User: The target is 2,3-diphosphoglycerate-dependent phosphoglycerate mutase from Thermodesulfobacteriota.

Target sequence: MNIVGLIRHGPTAWNQEKLIQGTSDVPLDEGVFAAAPWQRLLEEHGPWDRVVCSSLCRCRRTCELLFPGLAFEVDSDLREQDWGEWTGATLAEIEQRFPGAIAAQERRGWDFTPAGGESRRAVLSRALAAISRLTAGRDGERILLVTHLGVIKMLLNHLHGSQFLPGQSLPVAKRALHLLSERGGELAIINHSIELP

Starting minibinder: MSLSEEEYEELYEEYLEAAEQVREYKANEDDVSFEARQEAKQRFNEVRDELLELLEEYEDFEGAAELYIEVENFSAVLELEIDNVD

Predicted complex (target, then binder):
Amino acid sequence: MNIVGLIRHGPTAWNQEKLIQGTSDVPLDEGVFAAAPWQRLLEEHGPWDRVVCSSLCRCRRTCELLFPGLAFEVDSDLREQDWGEWTGATLAEIEQRFPGAIAAQERRGWDFTPAGGESRRAVLSRALAAISRLTAGRDGERILLVTHLGVIKMLLNHLHGSQFLPGQSLPVAKRALHLLSERGGELAIINHSIELP
Amino acid sequence: MSLSEEEYEELYEEYLEAAEQVREYKANEDDVSFEARQEAKQRFNEVRDELLELLEEYEDFEGAAELYIEVENFSAVLELEIDNVD
Repeated sequence: MNIVGLIRHGPTAWNQEKLIQGTSDVPLDEGVFAAAPWQRLLEEHGPWDRVVCSSLCRCRRTCELLFPGLAFEVDSDLREQDWGEWTGATLAEIEQRFPGAIAAQERRGWDFTPAGGESRRAVLSRALAAISRLTAGRDGERILLVTHLGVIKMLLNHLHGSQFLPGQSLPVAKRALHLLSERGGELAIINHSIELP
Repeated sequence: MSLSEEEYEELYEEYLEAAEQVREYKANEDDVSFEARQEAKQRFNEVRDELLELLEEYEDFEGAAELYIEVENFSAVLELEIDNVD
């Protein structure tokens, strides 16, 4: 059995502005990132044999600050959902410009697809493929993934059996560790939303 | 006025209170447990679903179709807002 841990990257300026980042390579806001609480949480649930992060710089920099002087791997399939034409906007701006567009997409569940972007289903598919590659032929490993909230939500909702319909998504804490088991290609939730103190 | 109108007003007030609580907990998420935030979200979802069912059931209520769309649109924005979007 392998353990797969999931955490979200540290804060960015676009998080403060409530701007949809998607695949935009927005940098980590290092001035407000506190590594020590994360390091304590990760040590409590360790050891971690491998660390793998999204190709986006906010995830890479989070890894550099959490594990100074230590090697980590990069996997581009762990990158955030591409939000297409909604990238760089707030939800309020989108609703103002396109009334009802958010609700229409929410009703699509796994087929939620901002124009010119990725569906939730496509993101789930590439995230599952990444985990499959990372765990293939391994046993007894604890692997930490530093990724994005969209990826985490899609993995957890899939494993929970959610249809990702309005009001039915699994609640997911953004500043937390989430733990999955992997055995023979099968994933299951061990525990999720283990929050920073 | 009809019974459905009184039911709507009470339920709509409850809906606004639930939405406000979810937003308050989000704004103070460092001081509110994840469990409490989940409970607030669950209450909001339940009240919203009741309100939408009432609006569907009482089509003769003036403006029910417009209110239904309004509730759906507001709820969709709020849900993504509180579940965060990267």

Expert: All structures and binding effects discussed here are computed, not measured.

User: What does Asn73Arg do to the binder?

Expert: It is predicted to improve binding. In helix 3, Asn73 only grazes the target. The longer, positive arginine forms a salt bridge with target Glu95 and packs against Pro99 and Gly100. This mutant becomes the incumbent.

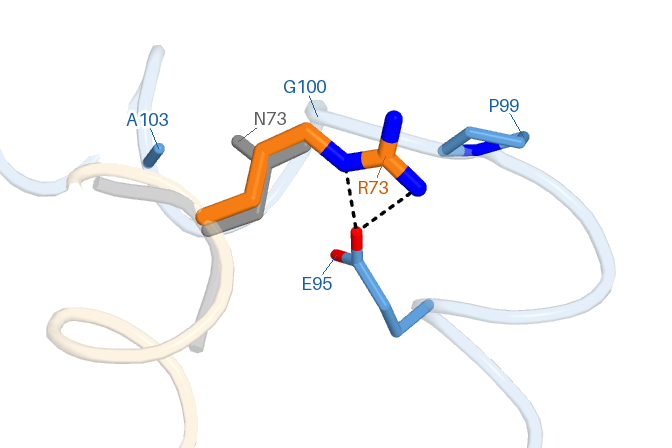
Asn73Arg near target Glu95, Pro99 and Gly100, with the old side chain gray, the new orange and target residues blue. Only one of the repeated predictions is pictured each time, with dashes for its possible hydrogen bonds; the text follows the consensus of the predictions, so the two can differ.

User: And Glu29Asp/Phe34Gln?

Expert: The pair is predicted to impair binding greatly. Phe34, in helix 2, covers target Pro171, Val172, Ala173, Ser193 and Glu195. Glutamine offers hydrogen bonds but loses most of that packing, probably a poor trade on a largely nonpolar patch. Loop residue 29 also switches its salt bridge from target Lys174 to Arg175.

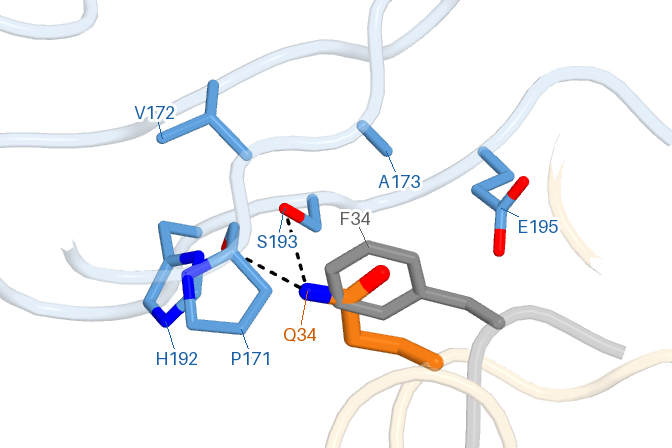
Phe34Gln beside target Pro171, Val172, Ala173 and Ser193.

User: What about Phe34Leu/Val85Met?

Expert: This is predicted to impair binding. Leucine is hydrophobic but hardly reaches the patch the ring covers. In the binder's tail, Met85 keeps valine's contact with target Ile20 and exchanges Trp83 for Leu19 and Leu91. Either edit could be responsible.

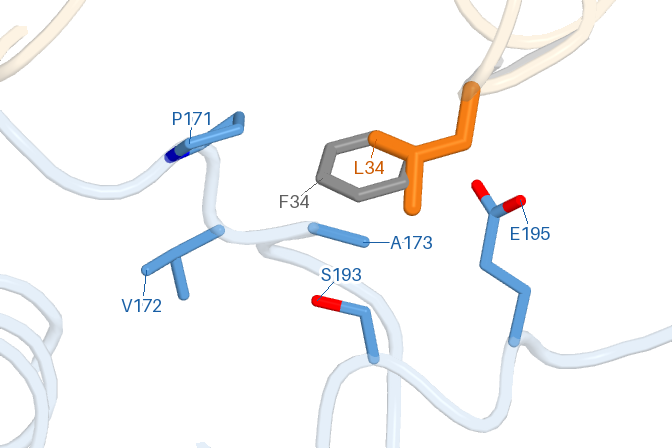
Phe34Leu near target Ala173, Ser193 and Glu195.

User: How does Phe34Tyr/Asp86Pro fare?

Expert: It is predicted to impair binding severely. Tyr34 still packs on target Pro171 and Ser193, but leaves Val172 and Ala173. The terminal Asp86 has a salt bridge to target Arg8 and hydrogen bonds to His9 and the backbone of Gln21, Gly22 and Leu149. Proline, lacking both carboxylate and backbone NH, loses them all, a likely major cost.

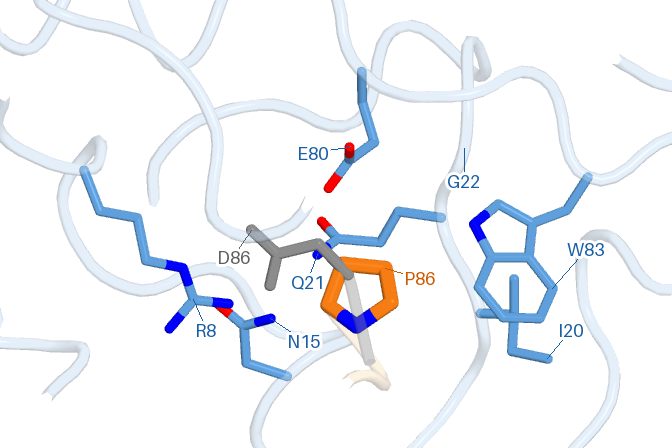
Asp86Pro among target Arg8, Gln21, Gly22, Glu80 and Trp83.

User: And Lys26Trp/Val85Tyr?

Expert: Together they are predicted to improve binding, giving a new incumbent. In helix 1, tryptophan replaces a positive charge near target Lys174 and packs on Pro171 and Val172, plausibly swapping repulsion for nonpolar contact. Tyr85 loses valine's packing and makes little contact in this model, though neither edit is tested alone.

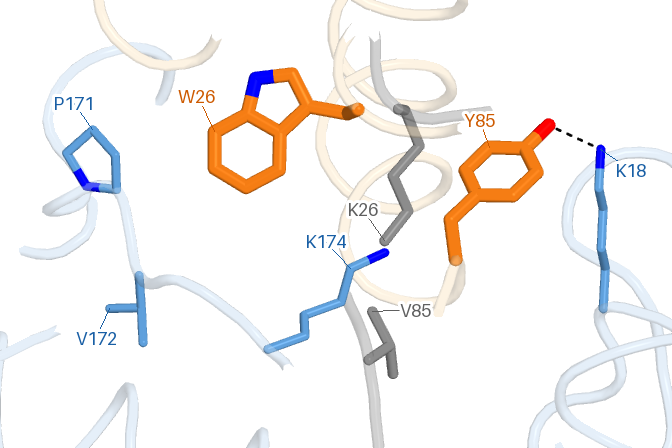
Val85Tyr and Lys26Trp near target Lys18, Pro171, Val172 and Lys174, with the old binder laid onto the new pose.

User: What happens with Glu29Asp/Glu81Asp?

Expert: Predicted binding stays about the same, so the incumbent stands. The shorter Asp29 keeps a salt bridge to target Arg175 but loses Lys174. In helix 3, Asp81 pairs with target Lys18, which glutamate merely brushes. Loss and gain may cancel.

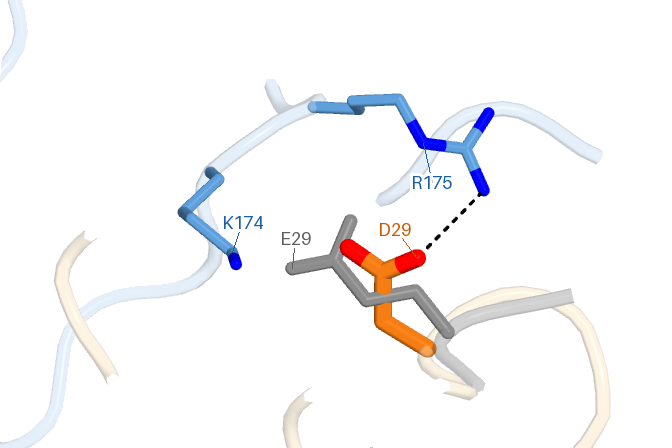
Glu29Asp beside target Lys174 and Arg175.

User: And Glu72Asp/Glu79Gln?

Expert: These helix 3 edits are predicted to impair binding. Asp72 retains the salt bridge to target Arg107, and residue 79 touches the target only lightly before and after. Binder Glu29 loses its bridge to Arg175, but the edited sites offer no clear explanation.

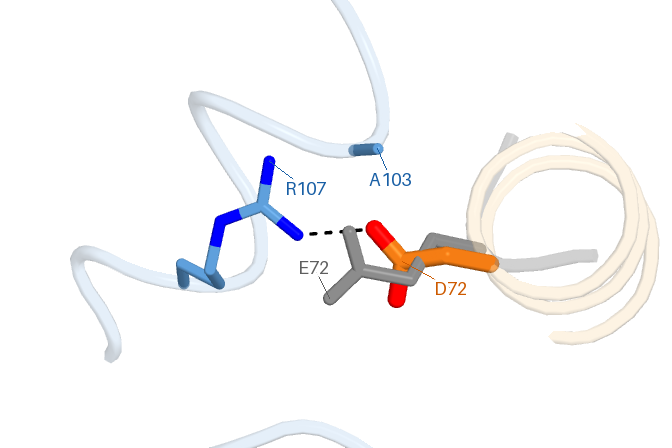
Glu72Asp near target Ala103 and Arg107.

User: What about Glu81Asp/Ile82Leu?

Expert: It leaves predicted binding essentially unchanged, and neither edit is kept. Asp81 again pairs with target Lys18. Neighboring residue 82 hydrogen-bonds to target Lys174 through its backbone, which leucine does just as isoleucine does.

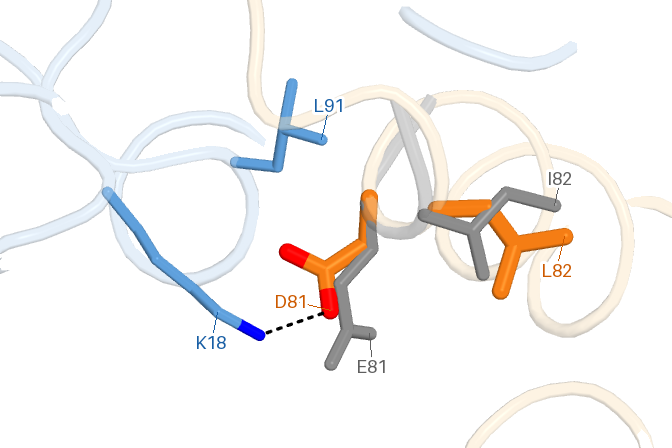
Glu81Asp and Ile82Leu near target Lys18 and Leu91.

User: How about Ala76Tyr/Glu79Asp?

Expert: This mutant is predicted to impair binding sharply. Ala76, in helix 3, sits against target Ile102, Ala103 and Glu106. Tyrosine leaves Ile102 and reaches Arg107 and Pro166, while Asp79 stays peripheral. Binder Trp26 and Lys41 both lose target Pro171, so the bulky ring may be shifting the binder.

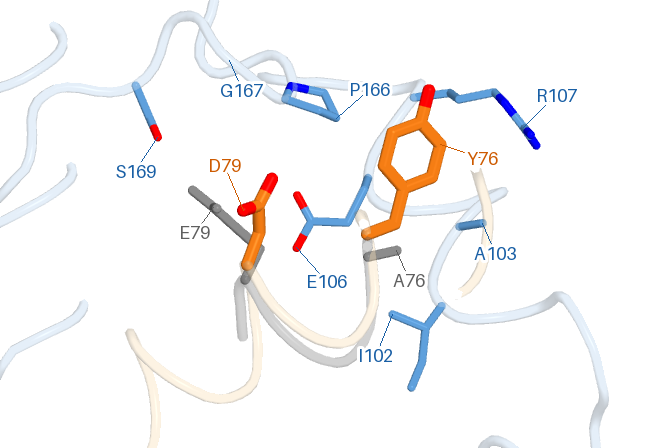
Ala76Tyr and Glu79Asp near target Ile102, Ala103, Glu106, Arg107 and Pro166.

User: And Asp30Phe/Ile82Leu?

Expert: Little change in binding is predicted, and the incumbent stays. Loop residue 30 trades its salt bridge with target Arg175 for ring packing against it, which may compensate. Leu82 now only skims target Lys174.

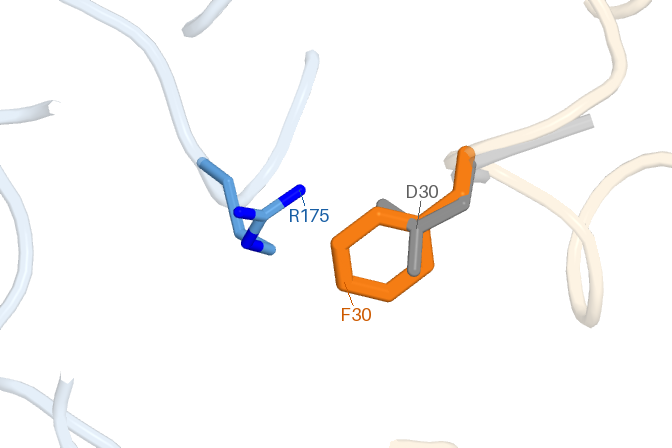
Asp30Phe beside target Arg175.

User: What does Glu81Asp/Asn84Gly do?

Expert: It is predicted to improve binding and becomes the incumbent. Asp81 bridges to target Lys18. In the tail, Asn84 makes scant contact, whereas Gly84 forms a backbone hydrogen bond to target Lys153. Earlier mutants containing Asp81 are neutral, hinting that glycine's flexibility helps the tail settle, though it is never tested alone.

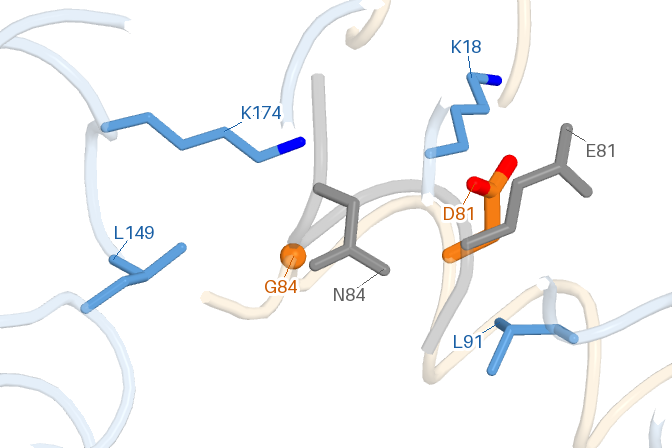
Asn84Gly and Glu81Asp near target Lys18, Leu91, Leu149 and Lys174.

User: And Arg37Gln/Asp86Ser?

Expert: Losing these charges is predicted to impair binding. In helix 2, Gln37 drops arginine's salt bridge to target Glu195 and finds no stable partner. Ser86 keeps hydrogen bonds to target Arg8 and Gln21, but loses the ionic pairing and the bonds to His9 and Asn15.

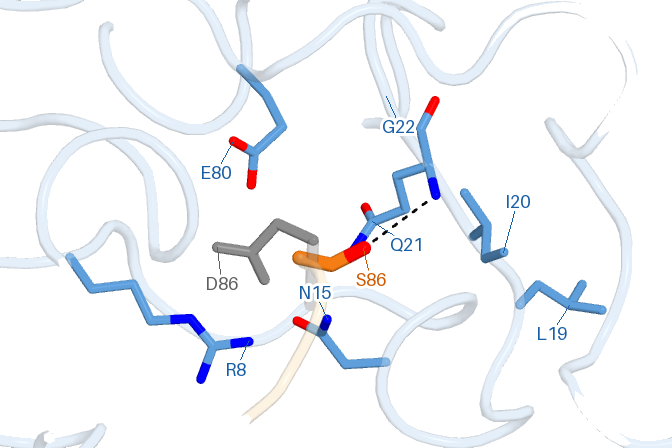
Asp86Ser among target Arg8, Asn15, Gln21 and Gly22.

User: What about Asp81Asn/Asp83Tyr?

Expert: This too is predicted to impair binding. Neutral Asn81 loses the bridge to target Lys18. At the end of helix 3, Asp83 hydrogen-bonds to target Ser169. Tyrosine bonds to that residue's backbone and packs from Ser169 to Pro171, but binder Lys41 loses its hold there, perhaps crowded out.

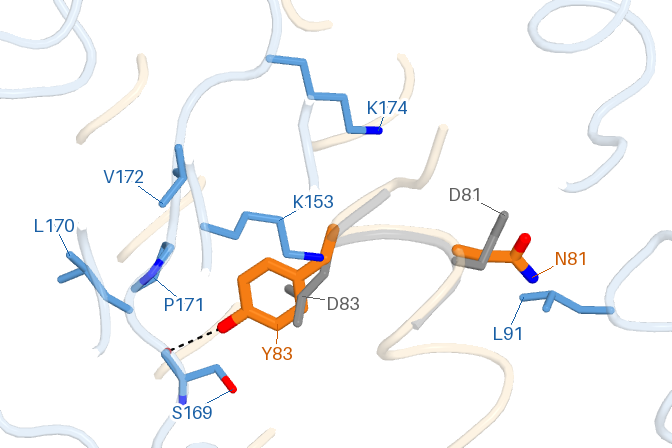
Asp83Tyr and Asp81Asn near target Lys153, Ser169, Leu170 and Pro171.

User: And Glu72Pro/Ile82Phe?

Expert: They are predicted to impair binding drastically, and the complex cannot be modelled reliably. Proline could disrupt helix 3 and cannot keep Glu72's salt bridge to target Arg107. Phenylalanine may be too large where Ile82 bonds to target Lys174. Both explanations are guesses.

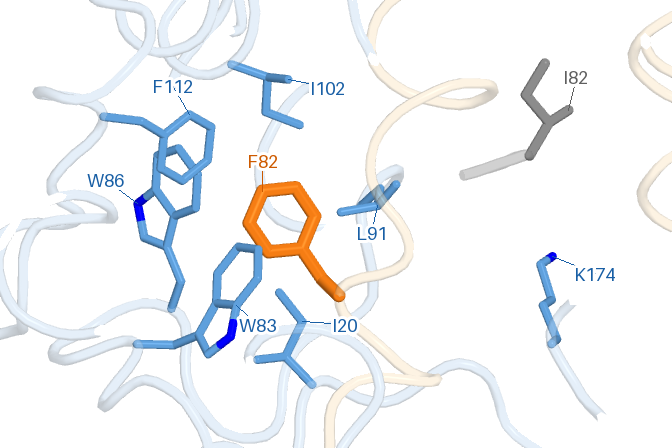
Ile82Phe near target Ile20, Trp83, Leu91 and Lys174, with the mutant laid onto the earlier design's pose.

User: What does Arg37Tyr do alone?

Expert: It is predicted to impair binding. Tyrosine gives up the salt bridge to target Glu195 and packs on Pro171, while binder Trp26 loses Pro171 and Val172. Gln37's mutant shows the same losses, suggesting that arginine helps position this region.

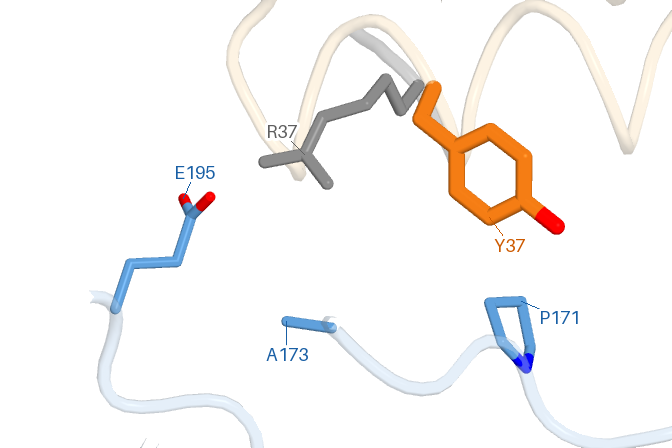
Arg37Tyr near target Pro171, Ala173 and Glu195.

User: And Asp30Val/Tyr85Ser?

Expert: The pair is predicted to impair binding. In the current incumbent, Tyr85 packs on target Lys18, Ile20, Trp83 and Leu91 and hydrogen-bonds to Lys18's backbone. Little serine retains only Trp83. Val30 also loses the bridge to target Arg175, without phenylalanine's packing in return.

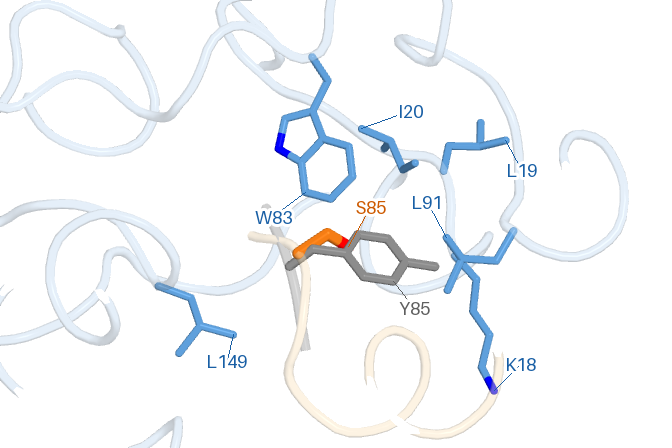
Tyr85Ser among target Lys18, Ile20, Trp83 and Leu91.

User: How does Phe34Ala/Leu80Ser fare?

Expert: It is predicted to impair binding heavily. Alanine vacates the patch around target Pro171. In helix 3, Ser80 exchanges leucine's packing on target Trp83 and Leu91 for a hydrogen bond to Glu106. The lost hydrophobic contact at both sites probably outweighs that gain.

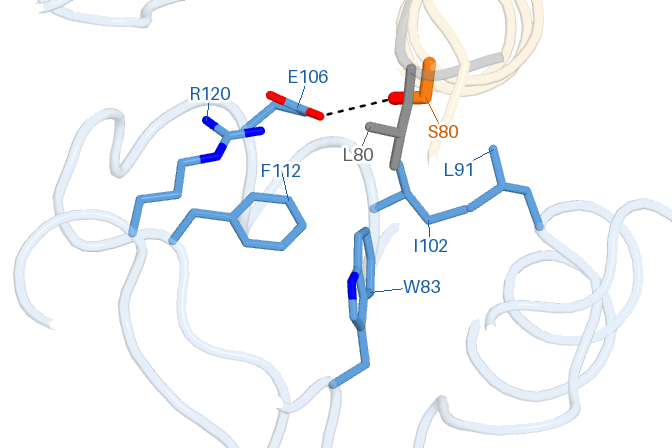
Leu80Ser near target Trp83, Leu91 and Glu106.

User: And Arg37Tyr/Asp86Leu?

Expert: This is predicted to impair binding greatly, more than Arg37Tyr alone, which implicates Asp86Leu. Tyr37 again trades target Glu195 for Pro171. Leu86 only packs on target Leu149, abandoning the polar network around Arg8, His9 and Asn15, a site apparently suited to a carboxylate.

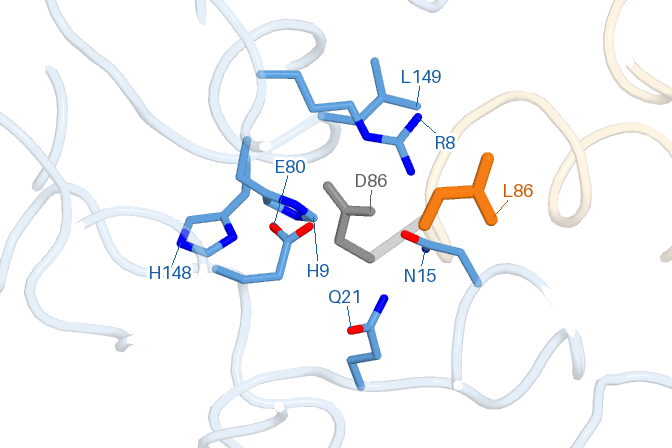
Asp86Leu among target Arg8, His9, Asn15 and Leu149.

User: Which design is best overall?

Expert: The incumbent, carrying Lys26Trp/Asn73Arg/Glu81Asp/Asn84Gly/Val85Tyr, is predicted to bind far better than the start, with a confidently modelled interface.

Final sequence: MSLSEEEYEELYEEYLEAAEQVREYWANEDDVSFEARQEAKQRFNEVRDELLELLEEYEDFEGAAELYIEVERFSAVLELDIDGYD

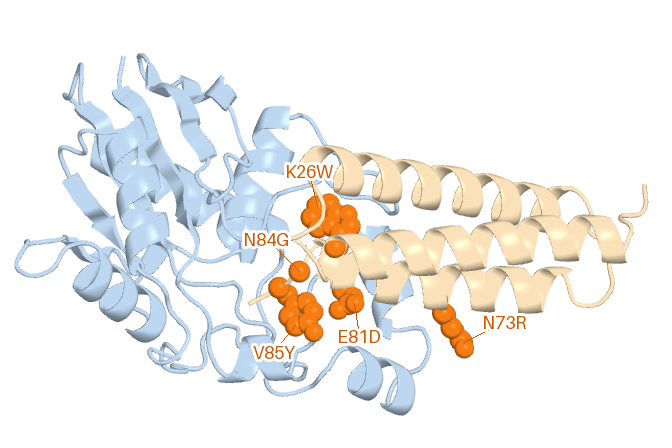
The final complex, with the target pale blue, the binder pale orange and side chains that differ from the start as orange spheres.

User: What does this target want from a binder?

Expert: The predictions favor a tail ending in Asp86, bound to target Arg8 and its polar neighbors, preceded by flexible Gly84 and aromatic Tyr85. They favor binder Trp26 and Phe34 on target Pro171 and Val172, and hydrophobic Leu80 against target Trp83 and Leu91. Charge suits binder Arg37 opposite target Glu195 and Asp81 opposite Lys18, while Arg73 reaches the region around target Glu95 and Pro99. Binder positions 29, 30 and 82 tolerate some changes.

The predictions argue against replacing binder Phe34, Arg37 or Asp86, shrinking 80 or 85, adding bulk at 76 or 83, or putting proline in helix 3. Most of this evidence comes from paired edits, so individual preferences remain inferences.